The starting design is a nanobody of 126 residues, set against a transcription factor zinc-finger domain-containing protein from an unclassified Caldithrix. The target sequence may be just one domain of that protein.

Target: MICPHCNEPMIVVEYQQTEIDYCFGCQGIWLDQGELELLFQQPEKKLDLSAVTAFDKSKRRCPRCRKKMVKGNFPETTVEVDICRRDGGIWLDQGEILKIAEEHCEEQAFKNIYRFFSELFSDKNEMKEN

Starting nanobody: QVQLVESGGGLVQAGGSLRLSCAASGRNLSKYDFGWFRQAQGKEREFVATISSFLGIKYYTNSVKGRFTISRDDATNTVYLQMNSLKPEDTAIYYCAARSSLSPHPLIRTPKGLYWGQGTQVTVSS

In silico complex, binder last:
Amino acid sequence: MICPHCNEPMIVVEYQQTEIDYCFGCQGIWLDQGELELLFQQPEKKLDLSAVTAFDKSKRRCPRCRKKMVKGNFPETTVEVDICRRDGGIWLDQGEILKIAEEHCEEQAFKNIYRFFSELFSDKNEMKEN
Amino acid sequence: QVQLVESGGGLVQAGGSLRLSCAASGRNLSKYDFGWFRQAQGKEREFVATISSFLGIKYYTNSVKGRFTISRDDATNTVYLQMNSLKPEDTAIYYCAARSSLSPHPLIRTPKGLYWGQGTQVTVSS
């Protein structure tokens, strides 16, 4: 799967038995339909991404079906996200998962997400090899 | 300074499973990232999976998503690769690798400073 931002191949990162598609180049994340709910420890809650407000055409393409996505703010936040309306997946730029989780997760789930993604995002921006 | 010995390779039918083991020896092994790479005949060695030292973050190449699982046992200094739903495309020599966690990258693209095992052959027949 190809990163919709930087066009590099994405890798898989495992968090609590959920396999997340991750771009090492830009630190963006792709989540398939239903995976955000699993990360937030809310598997019974089916997030209705049609509640994303102010849909605009995105220049980014879905990494699964390659159709252009739509973009808008994630519910109850000002975080702009990209959504594949065909596949139900969501693209999150670097750090956006933390902003969304802070508003949507219970305290313990957010704490766990924060620890994991803080490690994932932190190491490579400080030590580039030339 | 770090020595790696792989085992568990062999011949298996498509759809089958194998578990690879990598016994590590050396100092401060808890501060190393470990991984598996593979090399098919006529191809470059490619990243398969890594596990970080700090939080045990697991990374996989996309082609093994949902089929392979990396794990580590720090009590025995052993790294495992559980390979399920094997395909003929998985046929390769599999190498265990280790690098100090001081590197800013997982073992995905930069083979510099790596310790390697001798490899174990995995052959998947149709």

All structures and outcomes here are computed, so every change in binding is a prediction and none is a measurement. Residues are numbered sequentially along each chain, with no antibody numbering scheme.

The nanobody meets the target mainly through its CDR2 loop and the adjoining framework. Its Lys58 and Tyr60 form backbone hydrogen bonds with Glu14 and Val12 of a target strand, much as neighbouring strands pair in a sheet. Between them, Tyr59 rests against the target's Ile11, Val13 and Leu120. Nanobody residues Phe54, Leu55 and Ile57 lie along a target helix bearing Arg115, Phe116 and Glu119. In the framework, Asn62 hydrogen-bonds to the target's Asp21 and Lys65 forms a salt bridge with it, while His105 of CDR3 touches the target's Phe24.

Each round makes substitutions in the nanobody and compares the result with the parent, the best design up to that point.

## Round 1: S52T and P104G

Ser52 in CDR2 only grazes the target's Glu119, and Pro104 in CDR3 brushes its Lys124 and Met127. Replacing them with threonine and glycine is predicted to be harmful. The variant has no reliable placement on the target, so its contacts cannot be read. Threonine adds a branch near the backbone and glycine frees a loop that proline restrained, but the two effects cannot be separated here. The starting design remains the parent.

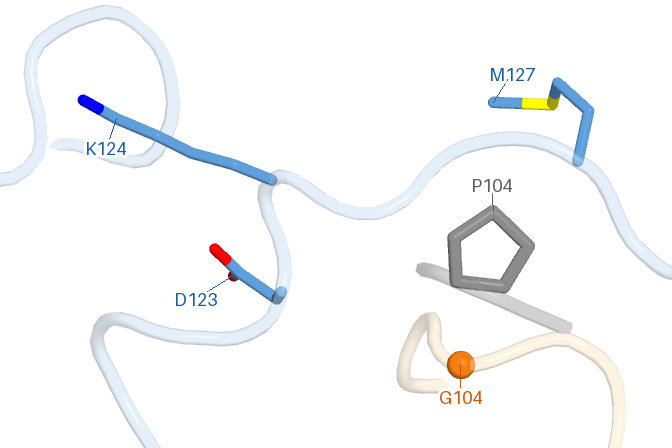
P104G near the target's Asp123, Lys124 and Met127, with the old side chain in gray, the new one in orange and target residues in blue. Dashes in these pictures mark polar contacts in a single prediction; the discussion ignores those that don't recur across predictions.

## Round 2: L55N

Leu55 in CDR2 leans against Arg115 on the target helix. Asparagine in its place brings a large predicted loss, and the modelled complex becomes uncertain. Arginine has a long hydrocarbon stem beneath its charged tip, which a leucine can cover. A shorter, polar amide probably makes a poor partner for that surface.

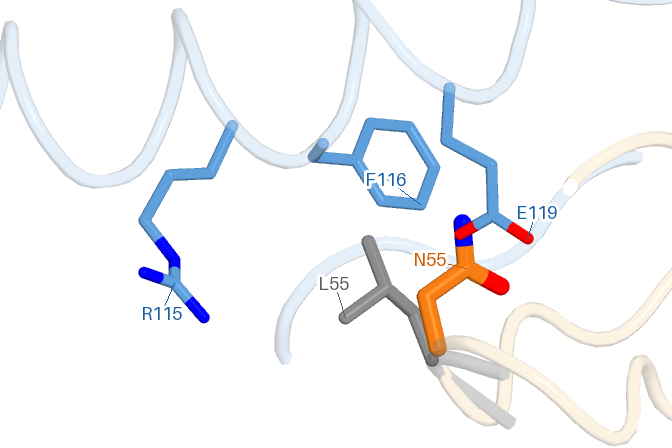
L55N laid onto the parent's pose, beside the target's Arg115, Phe116 and Glu119.

## Round 3: I57K

Ile57, also in CDR2, sits against the target's Phe116 and Glu119. Changing it to lysine is expected to hurt badly, and no dependable pose emerges. A lysine might seem a natural match for the glutamate, but this position also faces an aromatic ring. The likely cost is the loss of a compact hydrophobic contact, together with the partial burial of a charge.

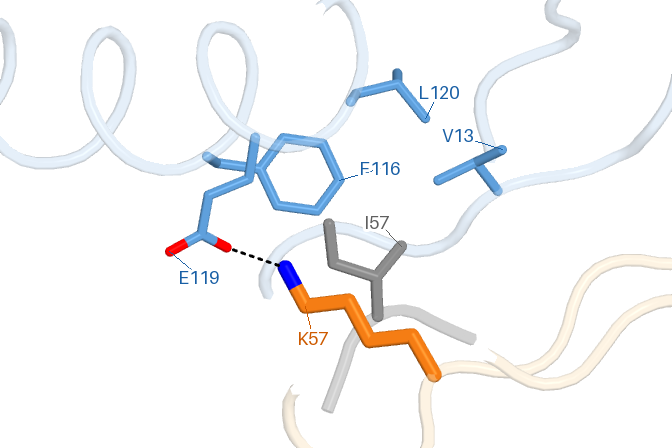
I57K with the target's Val13, Phe116, Glu119 and Leu120.

## Round 4: L55F

This substitution puts an aromatic ring in place of Leu55, the residue that contacts the target's Arg115. The result is a large predicted loss, with no trustworthy arrangement of the two proteins. Taken with round 2, it suggests that hydrophobicity alone is not enough at position 55. The broad, rigid ring may not fit where a smaller aliphatic group does.

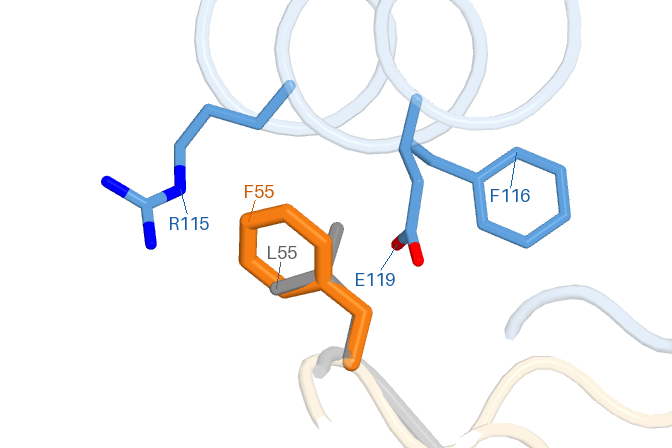
L55F overlaid on the parent's pose, with the target's Arg115, Phe116 and Glu119.

## Round 5: Y59Q

Tyr59 in CDR2 covers a hydrophobic patch formed by the target's Ile11, Val13 and Leu120. Glutamine here is predicted to be very harmful, leaving the nanobody's position unresolved. All three target side chains are pure hydrocarbon, so an amide placed among them would probably give up hydrogen bonds to water and find none in return.

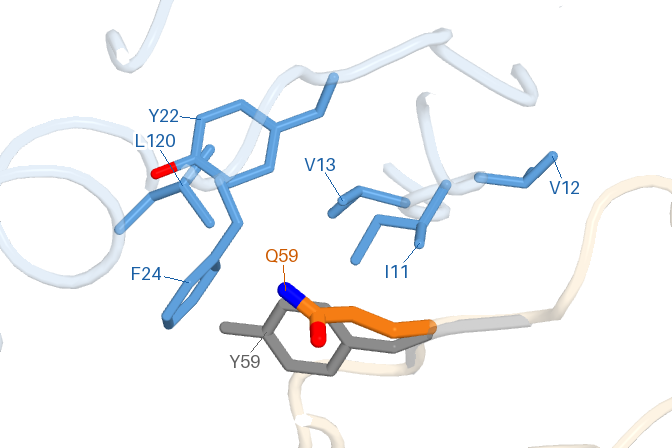
Y59Q placed on the parent's pose, among the target's Ile11, Val12, Val13, Tyr22, Phe24 and Leu120.

## Round 6: I57Y

Tyrosine replaces Ile57, the neighbour of the target's Phe116 and Glu119. A large loss is predicted, and the variant cannot be placed with confidence. Although tyrosine could in principle stack with a phenylalanine, it needs much more room than isoleucine. With lysine also disfavoured, the site appears to suit a compact, nonpolar side chain.

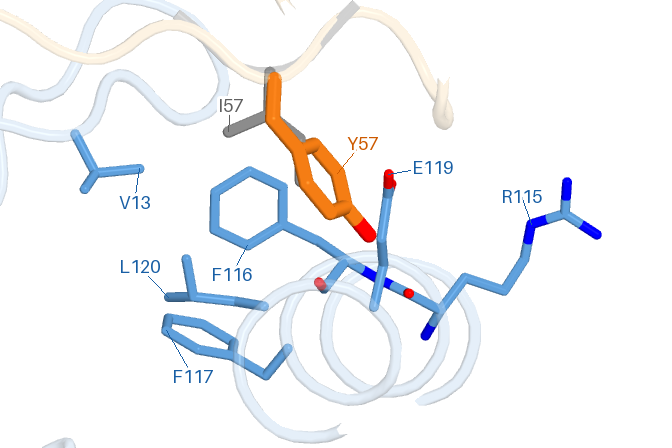
I57Y superimposed on the parent's pose, near the target's Val13, Arg115, Phe116, Phe117, Glu119 and Leu120.

## Round 7: K58I

Lys58 in CDR2 lies alongside the target's Glu14, and their backbones share a hydrogen bond. Substituting isoleucine is expected to hurt severely. There is no reliable pose to inspect, but isoleucine has the same backbone groups, so the side chain is the likely cause. It removes a long, positively charged arm from beside an acidic residue and puts a short hydrophobic branch there.

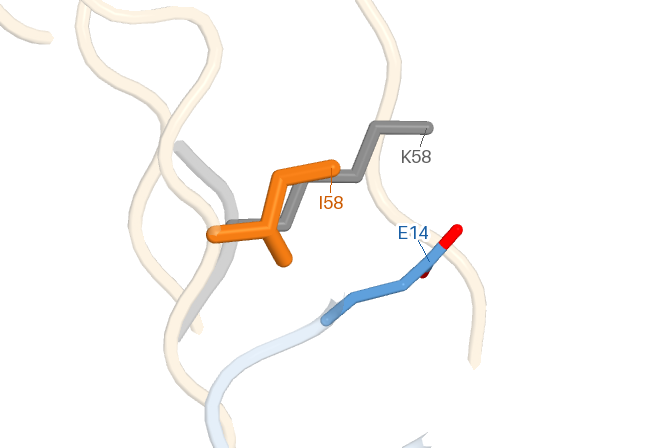
K58I shown on the parent's pose, next to the target's Glu14.

## Round 8: Y59W

Tryptophan takes the place of Tyr59 over the target's Ile11, Val13 and Leu120. This is predicted to be very harmful, and the complex again lacks a well-defined geometry. The patch is hydrophobic, but its space may be limited. Position 59 lies between the two nanobody residues that pair with the target strand, so excess bulk could disturb that pairing too.

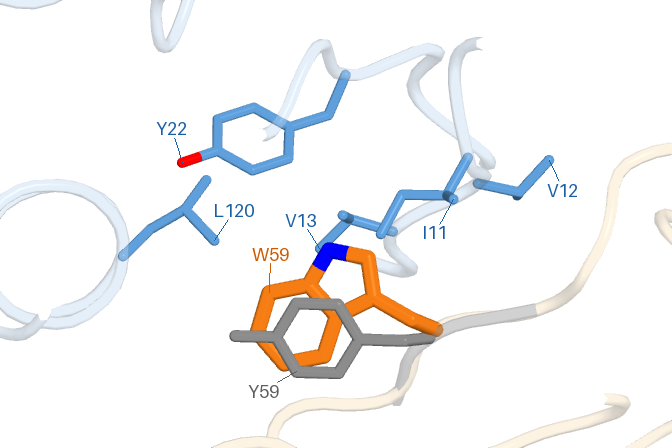
Y59W laid over the parent's pose, with the target's Ile11, Val12, Val13, Tyr22 and Leu120.

## Round 9: F54E

Phe54 in CDR2 rests against the target's Glu119. Exchanging it for glutamate gives a predicted gain. Glu54 makes no consistent contact with the target, and an acid near another acid would ordinarily be unfavourable, so the contacts do not explain the result. One possibility is that this position is largely exposed to solvent and the ring contributes little. The variant carrying F54E becomes the parent.

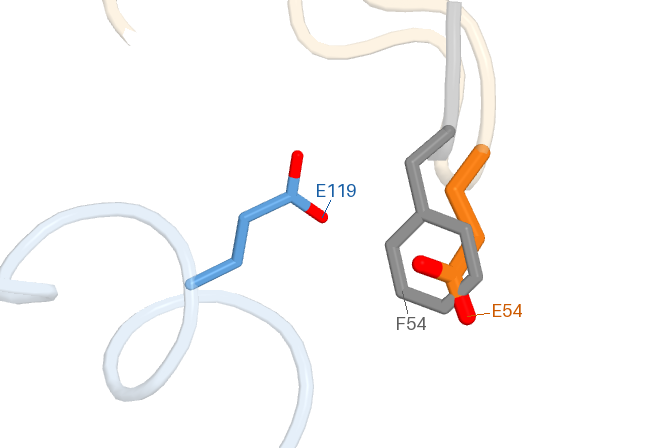
F54E beside the target's Glu119.

## Round 10: L55I

In the new parent, Leu55 touches both Arg115 and Glu119 of the target. Its isomer, isoleucine, is predicted to be helpful. Ile55 keeps both contacts and adds the target's Phe116. Nearby, the nanobody's Ile57 now reaches Leu120, while its His105 loses contact with Phe24.

Isoleucine has the same size as leucine but branches closer to the backbone, which seems to seat CDR2 more snugly against the hydrophobic side of the helix. It also avoids the polarity of asparagine and the bulk of phenylalanine. L55I joins F54E in the parent.

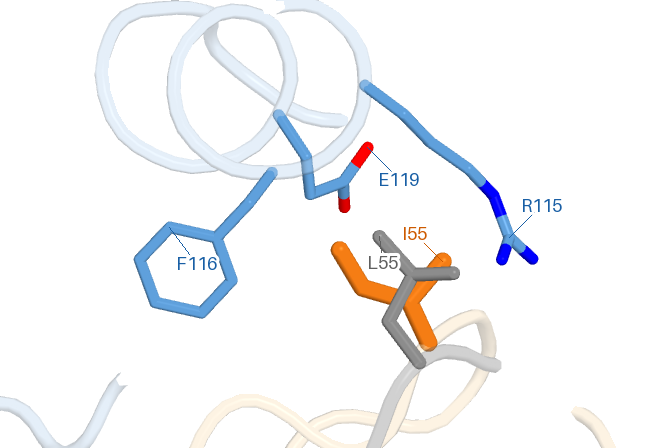
L55I against the target's Arg115, Phe116 and Glu119.

## Round 11: S52W and K58R

Ser52 has no regular target contact in this parent, while Lys58 still pairs with the target's Glu14. Together, tryptophan at 52 and arginine at 58 are predicted to be harmless, though no better.

Trp52 reaches the target's Asp123, and Arg58 keeps the backbone hydrogen bond while adding a salt bridge to Glu14. Elsewhere, the nanobody's Lys65 gains a salt bridge to Asp32, and its Arg109 loses contact with Phe24. Extra contacts need not improve predicted binding, perhaps because exposed ones compete with water. The result is consistent with position 58 suiting a long basic residue, although the paired substitutions could mask each other. Neither is kept.

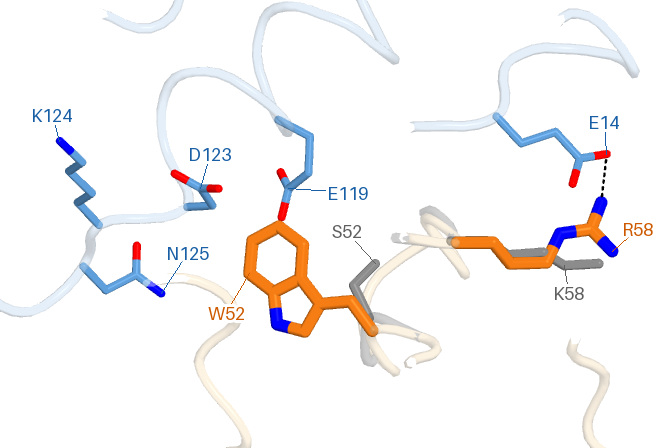
K58R and S52W with the target's Glu14, Glu119, Asp123, Lys124 and Asn125.

## Round 12: L102I

Leu102 in CDR3 has no persistent contact with the target. Isoleucine there leaves predicted binding essentially unchanged. The new side chain just skims the target's Glu126, so the position is probably too peripheral for the change in branching to matter. The parent keeps its leucine.

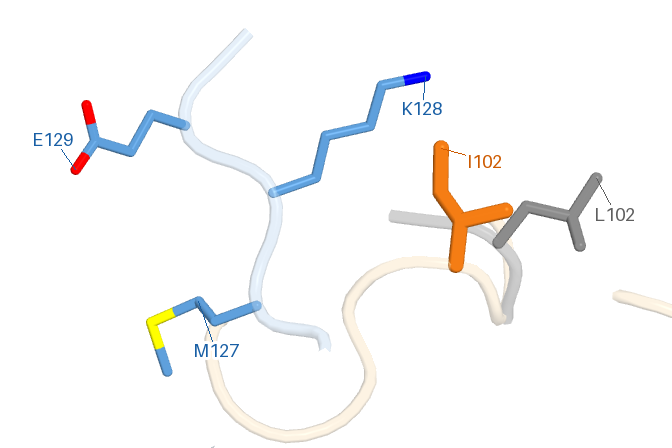
L102I near the target's Met127, Lys128 and Glu129.

## Round 13: I108L

Ile108 in CDR3 lies against Phe24, in a target loop. A switch to leucine is expected neither to help nor to hurt. Leu108 touches the same ring, which suggests that this contact accepts either aliphatic shape. The substitution is not carried forward.

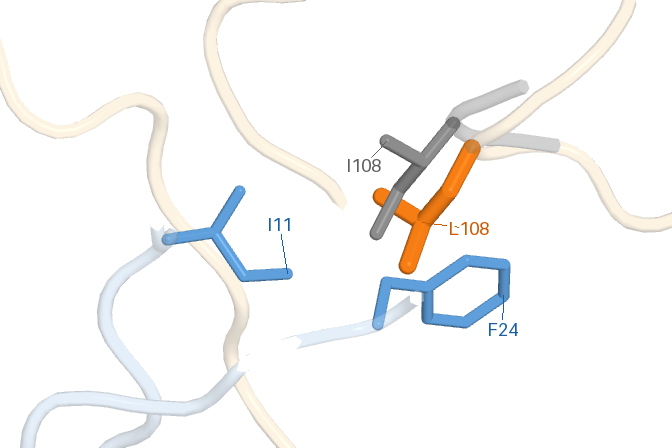
I108L with the target's Ile11 and Phe24.

## Round 14: Y59L and P104G

Tyr59 still covers the target's Ile11, Val13 and Leu120, and Pro104 makes only glancing contact with its Lys124. Leucine at 59 combined with glycine at 104 yields a predicted gain. Leu59 holds on to Ile11 and Val13 but no longer reaches Leu120, and Gly104 has no lasting target contact.

Leucine is nonpolar, unlike glutamine, and much smaller than tryptophan, so it may fit the strand surface comfortably. Glycine may let CDR3 settle differently. Neither is tested alone, and P104G was also part of the predicted loss in round 1, so the credit belongs to the pair. Both enter the parent.

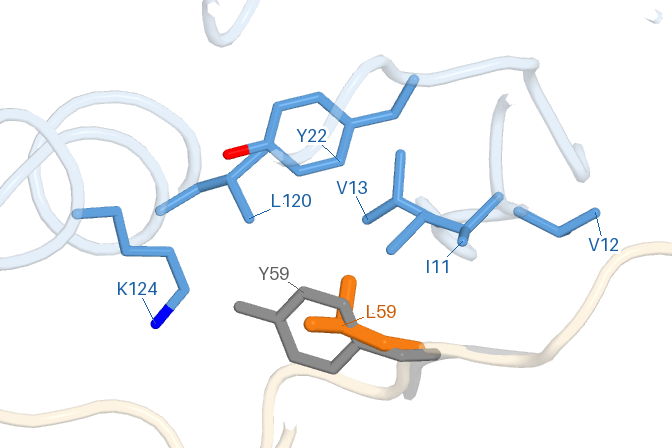
Y59L among the target's Ile11, Val12, Val13, Tyr22, Leu120 and Lys124.

## Round 15: I55L and P106R

Ile55 now contacts the target's Phe116 and Glu119, and Pro106 in CDR3 rests against its Phe24 and Lys124. Returning position 55 to leucine while placing arginine at 106 is expected to hurt.

The nanobody shifts on the target. Leu55 touches Arg115 and Glu119 but misses Phe116, and Arg106 only brushes Asp123. The nanobody's Ile57 loses Leu120 and its Ile108 loses Phe24. In exchange, Leu59 meets Phe24, Tyr60 hydrogen-bonds to Glu14, and Asn62 bonds to the backbone of the target's Met1. These additions apparently fail to offset the lost hydrophobic contacts, though this round cannot apportion the loss between the substitutions. The parent stands.

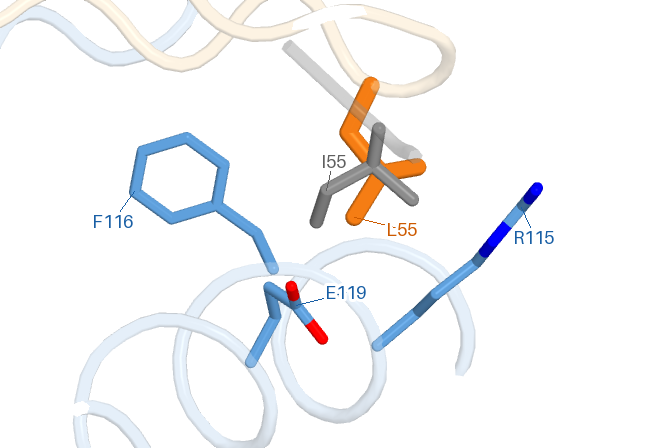
I55L beside the target's Arg115, Phe116 and Glu119.

## Round 16: S103T

Ser103 in CDR3 makes no sustained contact with the target. Threonine is predicted to be neutral here. Thr103 lightly touches the target's Met127, probably too little for one added methyl group to count. Serine stays in the parent.

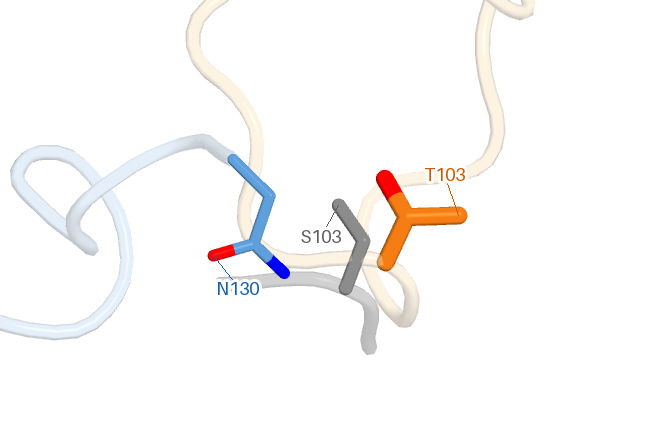
S103T near the target's Asn130.

## Round 17: I55L

Ile55, which contacts the target's Phe116 and Glu119, is changed to leucine on its own. The outcome is a predicted loss. Leu55 again lies against Arg115 and Glu119 without reaching Phe116. This mirrors round 10 and shows that the reversal can lower predicted binding without P106R. Contact with Phe116 is the likely advantage of isoleucine, which is retained.

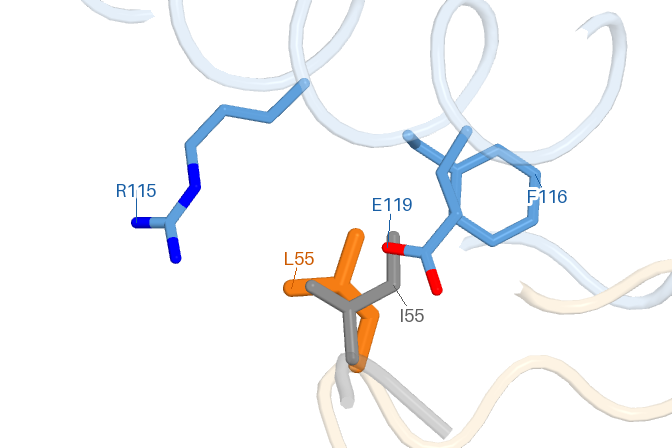
I55L with the target's Arg115, Phe116 and Glu119.

## The resulting design

The best design is the one from round 14, carrying F54E, L55I, Y59L and P104G. It shows a large predicted gain over the starting nanobody, and its modelled interface is moderately confident.

Final nanobody: QVQLVESGGGLVQAGGSLRLSCAASGRNLSKYDFGWFRQAQGKEREFVATISSEIGIKLYTNSVKGRFTISRDDATNTVYLQMNSLKPEDTAIYYCAARSSLSGHPLIRTPKGLYWGQGTQVTVSS

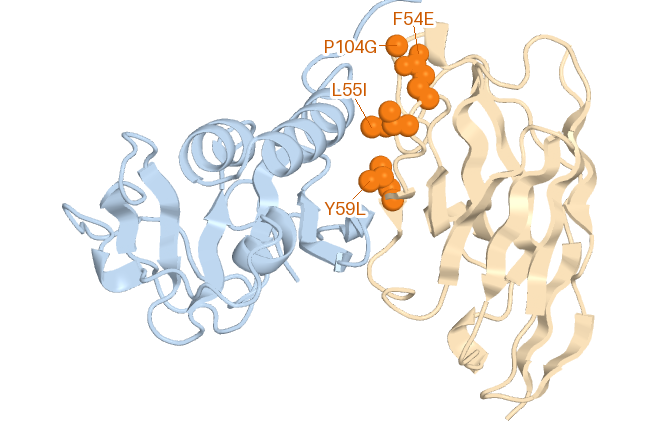
The whole final complex, with the target in pale blue, the nanobody in pale orange and the side chains that differ from the start as orange spheres.

## What this target wants

The predictions favour a binder that pairs with the target strand at Val12 and Glu14, as nanobody residues Tyr60 and Lys58 do, and sets compact aliphatic side chains beside that pairing. Isoleucine is preferred at 55 and 57, both facing the target's Phe116 and Glu119, with Ile57 also reaching Leu120. Leucine at 59, introduced together with Gly104, covers Ile11 and Val13. Position 58 appears to need a long basic side chain next to Glu14.

Around this core, the nanobody's Lys65 forms a salt bridge with Asp21, and the backbone of Gly66 hydrogen-bonds to Glu19. In CDR3, Pro106, Ile108 and Arg109 gather around the target's Phe24, and His105 touches Met127. Conservative changes at 102, 103 and 108 make little predicted difference. Glutamate is favoured over phenylalanine at 54, for unclear reasons, despite lying close to the like-charged Glu119.

The predictions argue most strongly against polar or charged side chains at 55, 57 and 59, against enlarging those residues with bulky rings, and against a short hydrophobic residue at 58.